# Replacing side chains in a minibinder against a DUF596 protein

The surface covered by the binder was a largely helical face of a DUF596 domain-containing protein from Comamonadaceae. It combined exposed tyrosines, a loop arginine, several acidic side chains and a hydrophobic patch. The 78-residue minibinder met it with two helices.

Target sequence: MIEKMLSDAEYEMVTYYGGGRSLYALWDSWENSESQSFETRRDTFVWILERLLREGRIKLHKNGVFWNSPIDEQIETFRNGFPISERDADERCTKPGAEPAYEGVGMNVWWFLDICPAGVAWREVDGSYAIAD

Starting binder: SKREAVVKQILLDVEFIKLMKQMKRAGITMEEIDQYNERMLKLIRIVRNKNSTDEEREEAIKQMKELIEEVKADIAAH

The two are predicted to dock like this:
């Protein structure tokens, strides 16, 4: 159960704040995201990604190769690969000197850069998809 | 290097997202926020572009920092 699903207005503000941006930025893109528990924030984040995918606003990719599987499968893959806690993310990242910004964001930036199963590409006005990460 | 610039860009962009939320709370219009956002997105694209030089990425990072300071001043004026 997603403890806090966004209204249509809240979702549109998320796409406004996070549009065209990396997944790390999207993780911080809705009102009060930082005050949610990690589990609730993760569930909200995945819900946002699924809606963006179904509306054709984004595609997921790995190294520029867009994912073509059914959206349900893409979301399940992403969810299963996502950390269960901030500590879990940190433990998966073995690189010393993690950037301090994750203190203010509640998630290790190196997880998104080095481990995340996918990056995001945003739909442009001409219908092409521009890789943001 | 590109990796260093990308990390800087991501961290500055998270700061900028927090500022966009603050602009909205301060009563800055969505149209004005749109204009700031378009400027930031153009800079992000420069940093991410495979064909950008190190100098172009460094200049884009500098401009992101300047834009952040401009937004902070606008928030303080409201």
């Amino acid at each position: 159960m997603i403890e806090k699903m966004l209204s249509d207005a809240e979702y549109e503000m998320v796409t406004y704040y996070g549009g065209g941006r990396s997944l790390y930025a999207l993780w911080d893109s809705w009102e009060n995201s930082e005050s949610q528990s990690f589990e609730t924030r993760r569930d909200t984040f995945v819900w946002i990604l699924e809606r963006l995918l179904r509306e054709g606003r984004i595609k997921l990719h790995k190294n520029g190769v867009f994912w073509n599987s059914p959206i349900d499968e893409q979301i399940e893959t992403f969810r299963n690969g996502f950390p269960i806690s901030e500590r879990d993310a940190d433990e998966r990242c073995t690189k010393p000197g993690a950037e301090p910004a994750y203190e203010g964001v509640g998630m290790n930036v190196w997880w998104f850069l080095d481990i995340c199963p996918a990056g995001v590409a945003w739909r442009e006005v001409d219908g092409s998809y521009a890789i943001a990460d | 290097s590109k990796r260093e610039a990308v990390v800087k860009q991501i961290l500055l962009d998270v700061e900028f997202i927090k500022l966009m939320k603050q602009m909205k709370r301060a009563g800055i219009t969505m149209e004005e926020i749109d204009q700031y956002n378009e400027r930031m997105l153009k800079l992000i694209r420069i940093v991410r572009n495979k064909n950008s030089t190190d100098e172009e990425r460094e200049e884009a990072i500098k401009q992101m920092k300047e834009l952040i300071e401009e937004v902070k001043a606008d928030i303080a004026a409201h």

All structures and outcomes here were predicted by a model, and none was measured. At each step a script made one or two replacements in the working design, meaning the best binder so far, and the variant was compared with it.

## Step 1: Val14Lys + Asn37Asp

Binder Val14, in the first helix, lay against target Tyr24 and Val105, while Asn37, in the second, hydrogen-bonded to target Arg21. Set against the starting design, the variant showed superior predicted binding and became the working design.

Lys14 formed a salt bridge with target Asp28, and Asp37 formed one with Arg21, although binder Arg3 and Val7 lost contact with target Trp110. Charge complementarity may have helped, but neither replacement could be credited alone.

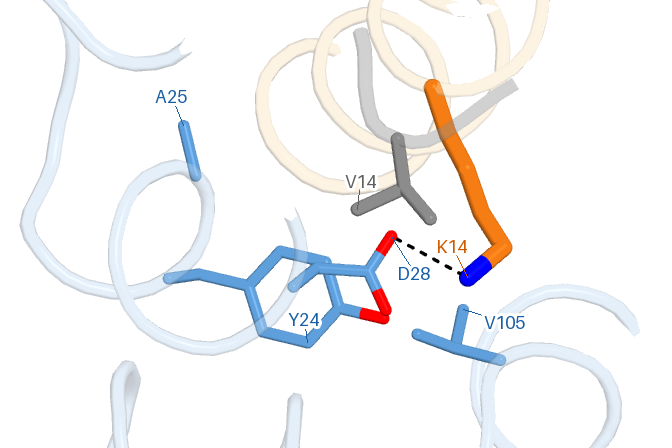
Val14Lys is shown with target Tyr24, Ala25, Asp28 and Val105, with the old side chain gray, the new one orange and target residues blue. In every panel, a dashed line is a polar contact in that particular model; the text goes by what most predictions agree on, which may be fewer bonds.

## Step 2: Glu4His

Glu4, near the binder's N-terminus, had no persistent contact with the target. Glu4His was neutral for predicted binding and was not kept.

Histidine found no steady partner either, so the position probably contributed little. Elsewhere, binder Leu11 lost contact with target Val105.

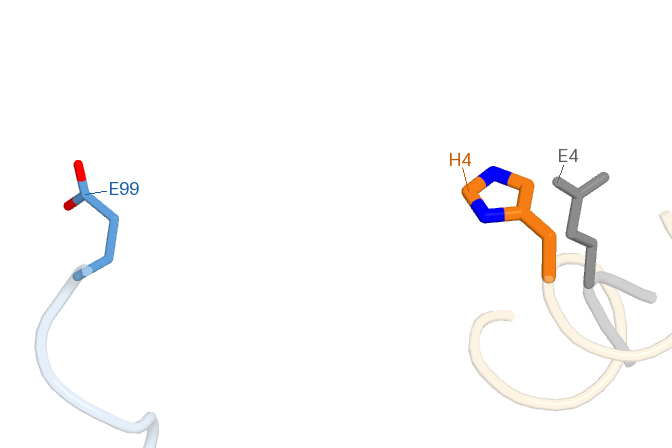
Glu4His is shown with target Glu99.

## Step 3: Lys21Met

Binder Lys21, in the first helix, rested against target Tyr17. Lys21Met merited attention because it improved predicted binding, and it was carried forward.

Methionine kept Tyr17 and also reached target Ser29 and Trp30. A flexible, uncharged side chain probably suited these aromatic surroundings better than an ammonium group, which is costly to desolvate. Farther along the helix, binder Val7 and Leu11 settled against target Val109, and Gln9 gained a hydrogen bond to target Tyr24.

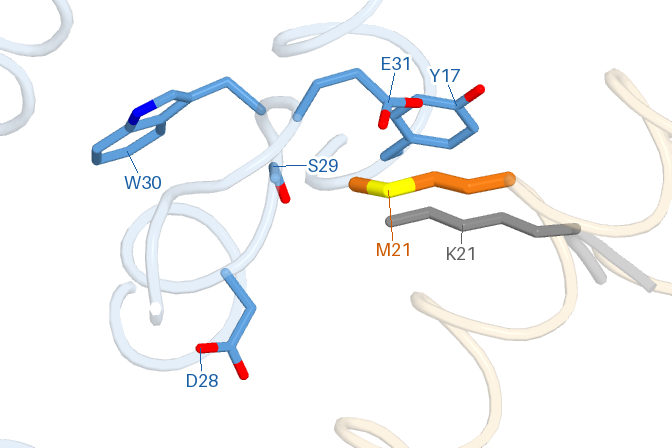
Lys21Met is shown with target Tyr17, Asp28, Ser29, Trp30 and Glu31.

## Step 4: Met30Leu

Met30, in the binder's second helix, leaned on target Tyr16. Introduced into this binder, Met30Leu had no evident effect on predicted binding, so methionine stayed.

Leucine preserved the contact and added a backbone hydrogen bond to Tyr16. Either hydrophobic side chain seemed able to cover the ring.

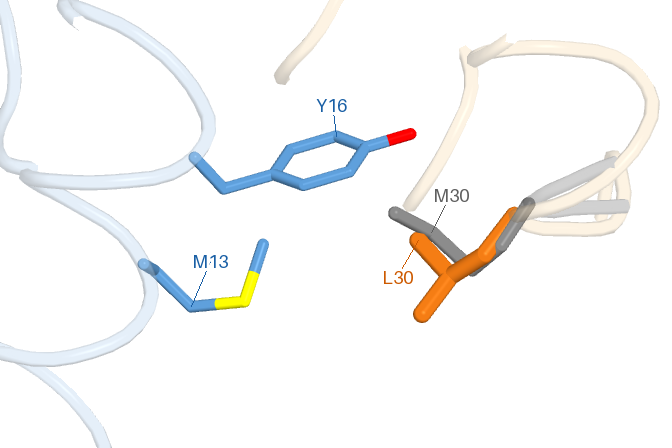
Met30Leu is shown with target Met13 and Tyr16.

## Step 5: Lys24Arg

Binder Lys24, late in the first helix, lay alongside target Met13. All told, the Lys24Arg variant was predicted to bind no differently, and it was set aside.

Arginine touched the same methionine. Both residues have aliphatic stems that can meet a nonpolar neighbor, and the guanidinium group gained no partner.

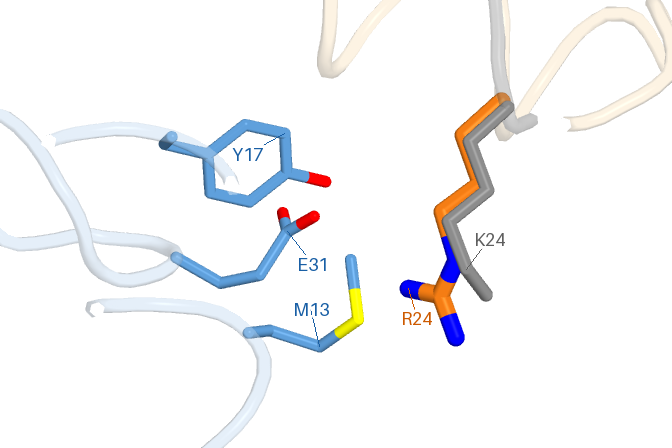
Lys24Arg is shown with target Met13, Tyr17 and Glu31.

## Step 6: Ile10Val

Ile10, in the binder's first helix, sat among target Tyr24, Val109 and Leu113. The variant's computed affinity appeared about the same as that of the working design, which retained isoleucine.

Valine, one carbon smaller, lost Val109 but held the other two contacts, suggesting that this patch tolerated a little less bulk.

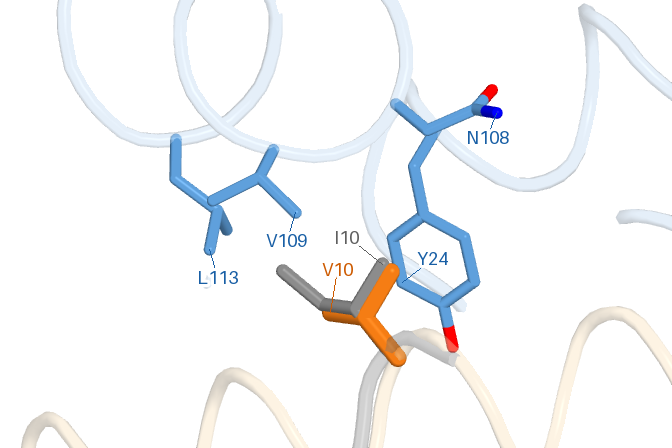
Ile10Val is shown with target Tyr24, Asn108, Val109 and Leu113.

## Step 7: Arg3Lys

At the start of the first helix, binder Arg3 hydrogen-bonded to target Tyr102 and formed a salt bridge with Asp114. Compared with the working design, the variant was indistinguishable in predicted binding and was not adopted.

Lysine reproduced both interactions and also touched target Glu99. Either positive side chain apparently served at this acidic edge.

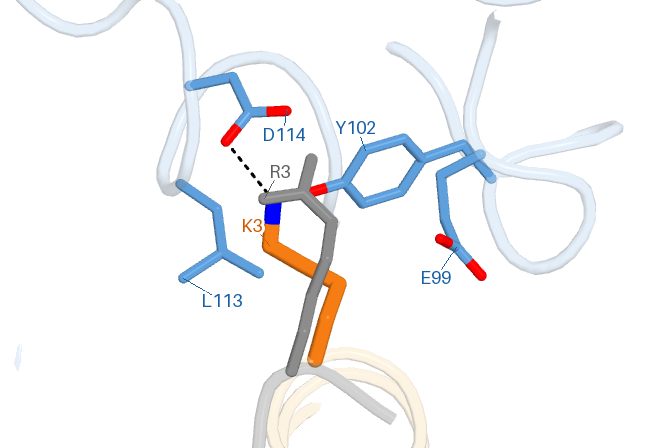
Arg3Lys is shown with target Glu99, Tyr102, Leu113 and Asp114.

## Step 8: Lys14Ser + Lys18His

Binder Lys14 lay across target Tyr24, Asp28 and Asn108, pairing its charge with Asp28. One turn along, Lys18 paired with target Glu34. The two replacements together were unfavorable for predicted binding, and both lysines stayed.

Ser14 made only a hydrogen bond to Asp28, while His18 touched Asp28 and Glu34 without a salt bridge. Binder Gln9 and Asp13 also lost their hydrogen bonds to Tyr24. Reduced packing or lost charge pairing could have been responsible, and the two positions could not be separated.

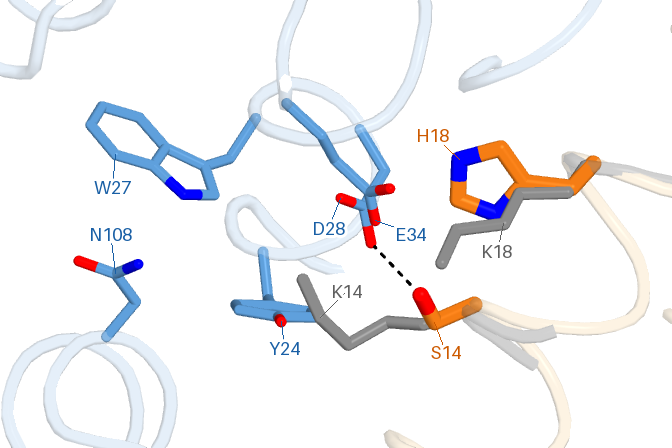
Lys14Ser + Lys18His is shown with target Tyr24, Trp27, Asp28, Glu34 and Asn108.

## Step 9: Ile44Val

Ile44, in the binder's second helix, only grazed target Arg21 and Tyr24. The point of interest in Ile44Val was that predicted binding hardly moved, and isoleucine was retained.

Valine just brushed Tyr24. Such marginal contacts presumably left little to lose.

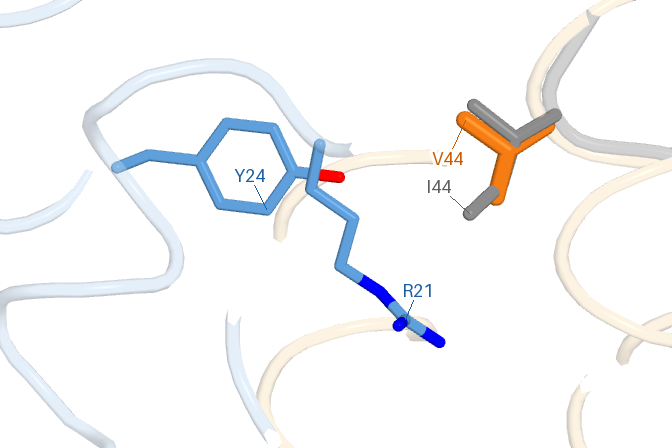
Ile44Val is shown with target Arg21 and Tyr24.

## Step 10: Lys14Ile

Binder Lys14 still contacted target Tyr24 and Asn108 and formed its salt bridge with Asp28. Placing isoleucine here left predicted binding essentially unchanged, and lysine remained.

Ile14 touched all three residues without the salt bridge, so that charge pair was dispensable. Covering this surface may have mattered more, which would fit the poorer variant containing serine, although that one also altered position 18.

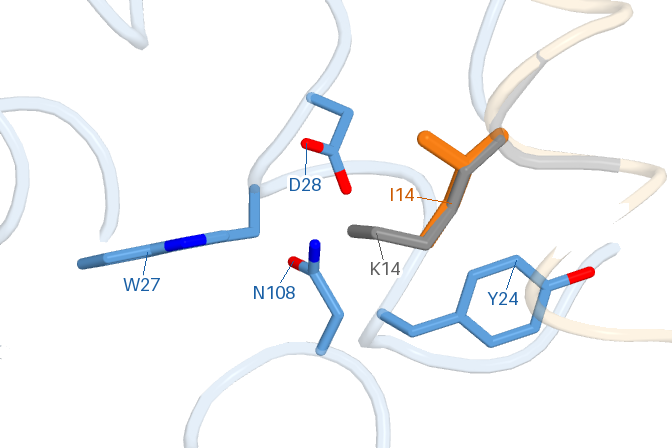
Lys14Ile is shown with target Tyr24, Trp27, Asp28 and Asn108.

## Step 11: Asp34Glu

Binder Asp34, in the second helix, lay against target Tyr16 and hydrogen-bonded to it, with a backbone bond as well. Overall, the Asp34Glu variant was expected to bind about as well as the working design, and it was not kept.

Glutamate touched Tyr16 without the hydrogen bonds, suggesting that they were not essential. Binder Met21 gained contact with target Glu31 and binder Met30 with target Met13, while binder Ile33 left Tyr16.

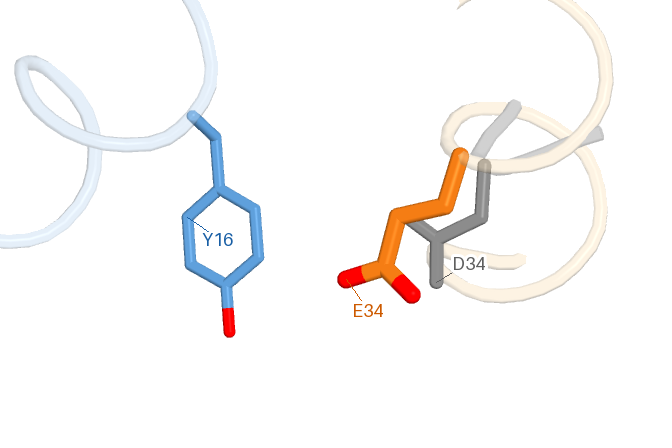
Asp34Glu is shown with target Tyr16.

## Step 12: Lys24Met

Binder Lys24 had target Met13 as its only steady neighbor across the interface. The modelled affinity of the variant seemed to match that of the working design, so lysine stayed.

Methionine lay against target Tyr16 instead. With lysine, arginine and methionine all accepted, this position appeared undemanding about charge.

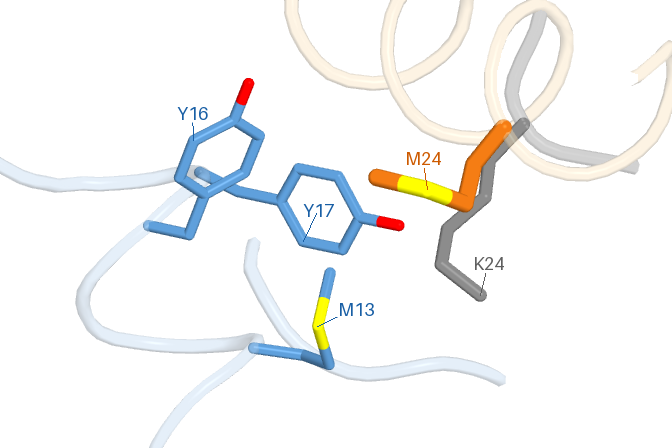
Lys24Met is shown with target Met13, Tyr16 and Tyr17.

## Step 13: Asp34Ser

Binder Asp34 still met target Tyr16 through both packing and hydrogen bonds. Beside the working design, the serine variant could not be distinguished in predicted binding and was passed over.

Serine kept the hydrogen bonds but gave up the packing. The negative charge was apparently unnecessary here.

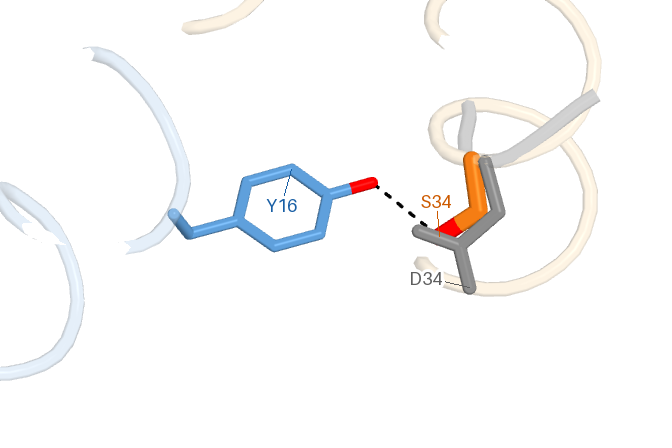
Asp34Ser is shown with target Tyr16.

## Step 14: Ile17Lys

Binder Ile17, midway along the first helix, rested on target Ala25. Ile17Lys was strongly unfavorable for predicted binding and was discarded.

Lysine touched target Tyr17 and hydrogen-bonded to the Ala25 backbone, but found no salt bridge. Binder Val7, Gln9 and Ile10 lost contacts with target Val109, Tyr24 and Leu113, respectively. An unpaired charge in the middle of the interface probably cost more than one hydrogen bond returned, and may have unsettled the helix's fit.

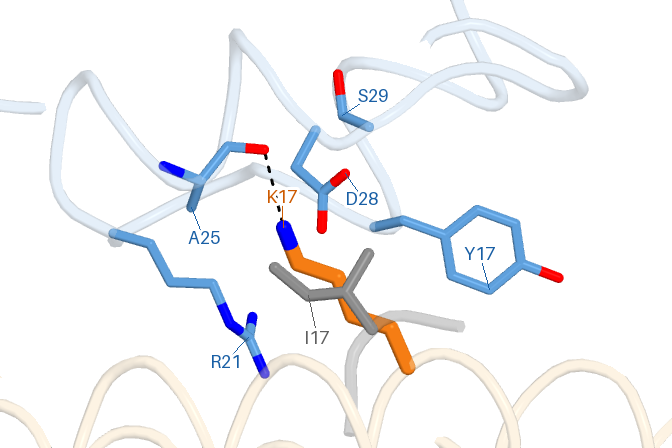
Ile17Lys is shown with target Tyr17, Arg21, Ala25, Asp28 and Ser29.

## Step 15: Asp34Met

Binder Asp34 remained hydrogen-bonded to target Tyr16 and in contact with its side. Asp34Met deserved notice because it improved predicted binding, and it joined the working design.

Methionine lay against Tyr16 without hydrogen bonds. Binder Met21 reached target Glu31, binder Met30 reached target Met13, and binder Ile33 left Tyr16. Glutamate had produced these same shifts with no benefit, so the contacts alone did not explain the gain. A long nonpolar side chain may simply have suited the ring better than an acid or a small hydroxyl.

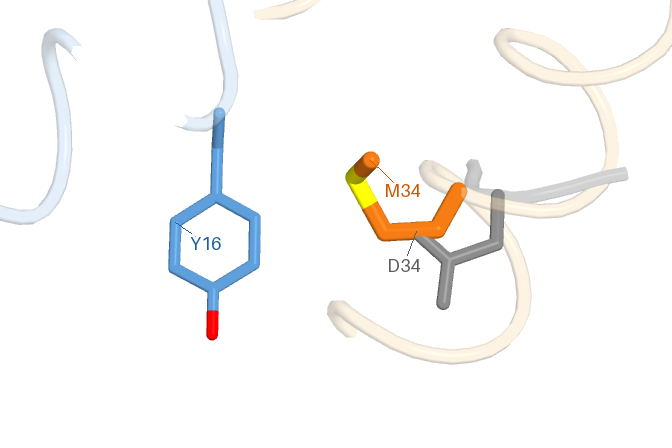
Asp34Met is shown with target Tyr16.

## Step 16: Asp13Glu

Binder Asp13, in the first helix, nestled against target Arg21 and Tyr24, making a salt bridge with the former and a hydrogen bond with the latter. In this binder, Asp13Glu impaired predicted binding and was dropped.

Glutamate kept both polar interactions but no longer packed against Arg21. Binder Leu41 lost contact with target Gly20, and Arg48 lost its hydrogen bond to target Ser22. The extra methylene may have disturbed the fit around this loop.

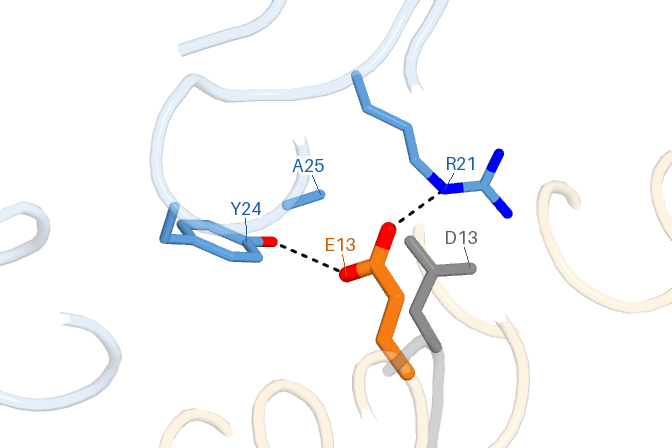
Asp13Glu is shown with target Arg21, Tyr24 and Ala25.

## Step 17: Asp13Gln

Binder Asp13 again began with its salt bridge to target Arg21 and hydrogen bond to Tyr24. On balance, the Asp13Gln variant was predicted to bind more weakly, so aspartate stayed.

Glutamine touched both residues, but the salt bridge became a neutral hydrogen bond and the bond to Tyr24 disappeared. Since glutamate had also fared worse, the site probably depended on aspartate's short reach, with charge alone insufficient.

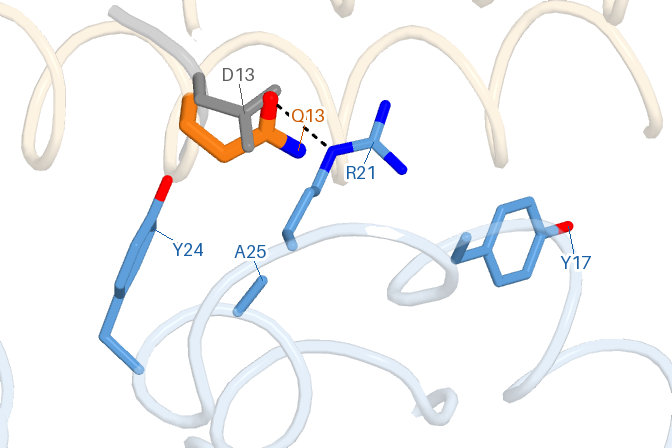
Asp13Gln is shown with target Tyr17, Arg21, Tyr24 and Ala25.

## Step 18: Phe16Tyr + Met20Arg

In the binder's first helix, Phe16 made only glancing contact with target Arg21, and Met20 lay against target Tyr17. The variant's predicted affinity appeared far lower than that of the working design, and neither replacement was kept.

Both new side chains touched Tyr17, and binder Asp13 hydrogen-bonded to it, while binder Met21 lost contact with it. Packing also vanished between Asp13 and Arg21, and between binder Lys14 and target Tyr24. Added polar bulk may have crowded the tyrosine, though neither replacement was tested alone.

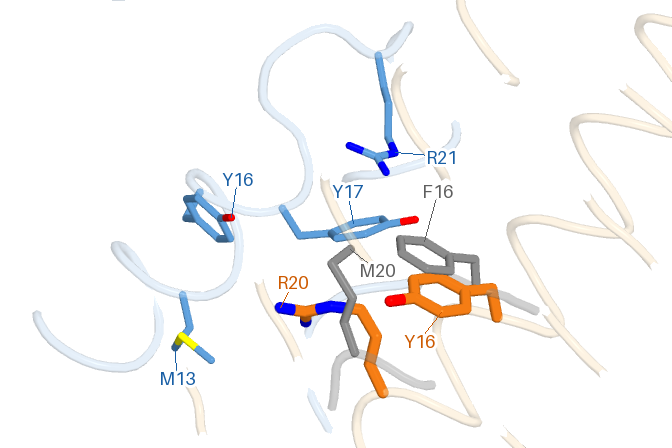
Phe16Tyr + Met20Arg is shown with target Met13, Tyr16, Tyr17 and Arg21.

## Step 19: Met21Ser

Binder Met21 by now spanned target Tyr17, Ser29, Trp30 and Glu31. Set against the working design, the serine variant was inferior in predicted binding, and methionine was retained.

Serine reached only Tyr17, as lysine had earlier. The advantage of methionine probably came from combining length with a nonpolar end.

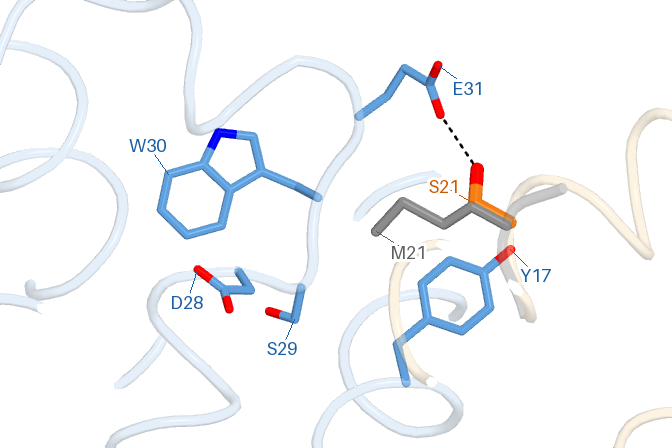
Met21Ser is shown with target Tyr17, Asp28, Ser29, Trp30 and Glu31.

## The final design and what the target favored

The best design came from step 15 and carried Val14Lys + Lys21Met + Asp34Met + Asn37Asp. Its predicted binding was far better than that of the starting design, and its interface was modelled with confidence.

Final binder: SKREAVVKQILLDKEFIKLMMQMKRAGITMEEIMQYDERMLKLIRIVRNKNSTDEEREEAIKQMKELIEEVKADIAAH

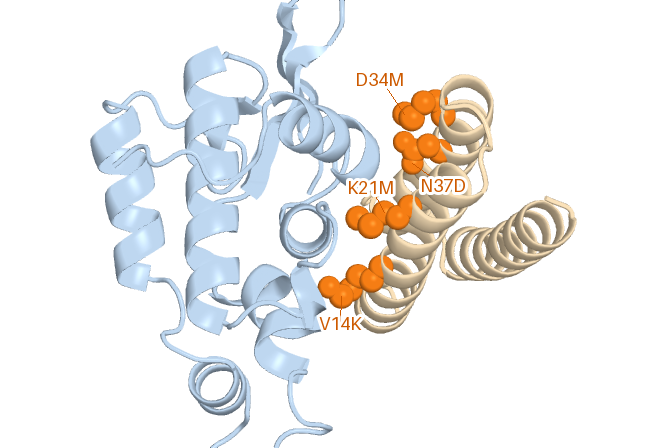
The whole final complex is shown with the target pale blue, the binder pale orange and the side chains that differ from the start as orange spheres.

The predictions favored nonpolar side chains across the middle of the site: binder Ile17 over target Ala25, Met21 between target Tyr17 and Trp30, and Met34 against target Tyr16. Around target Arg21 they favored aspartate at binder position 13. Binder Asp37 supplied a second salt bridge there, although its benefit was never isolated.

Binder position 14 accepted lysine or isoleucine across target Tyr24, Asp28 and Asn108. Position 10 accepted isoleucine or valine at the hydrophobic patch, and position 3 accepted either arginine or lysine near target Asp114. Positions 4, 24, 30 and 44 tolerated the replacements tried without gaining from them.

The predictions argued against lysine at binder position 17, a longer side chain at 13 and serine at 21. They also disfavored the pairs Lys14Ser + Lys18His and Phe16Tyr + Met20Arg. In general they favored covering the target's exposed tyrosines with nonpolar side chains and placing charges only where an opposite charge lay at a suitable distance.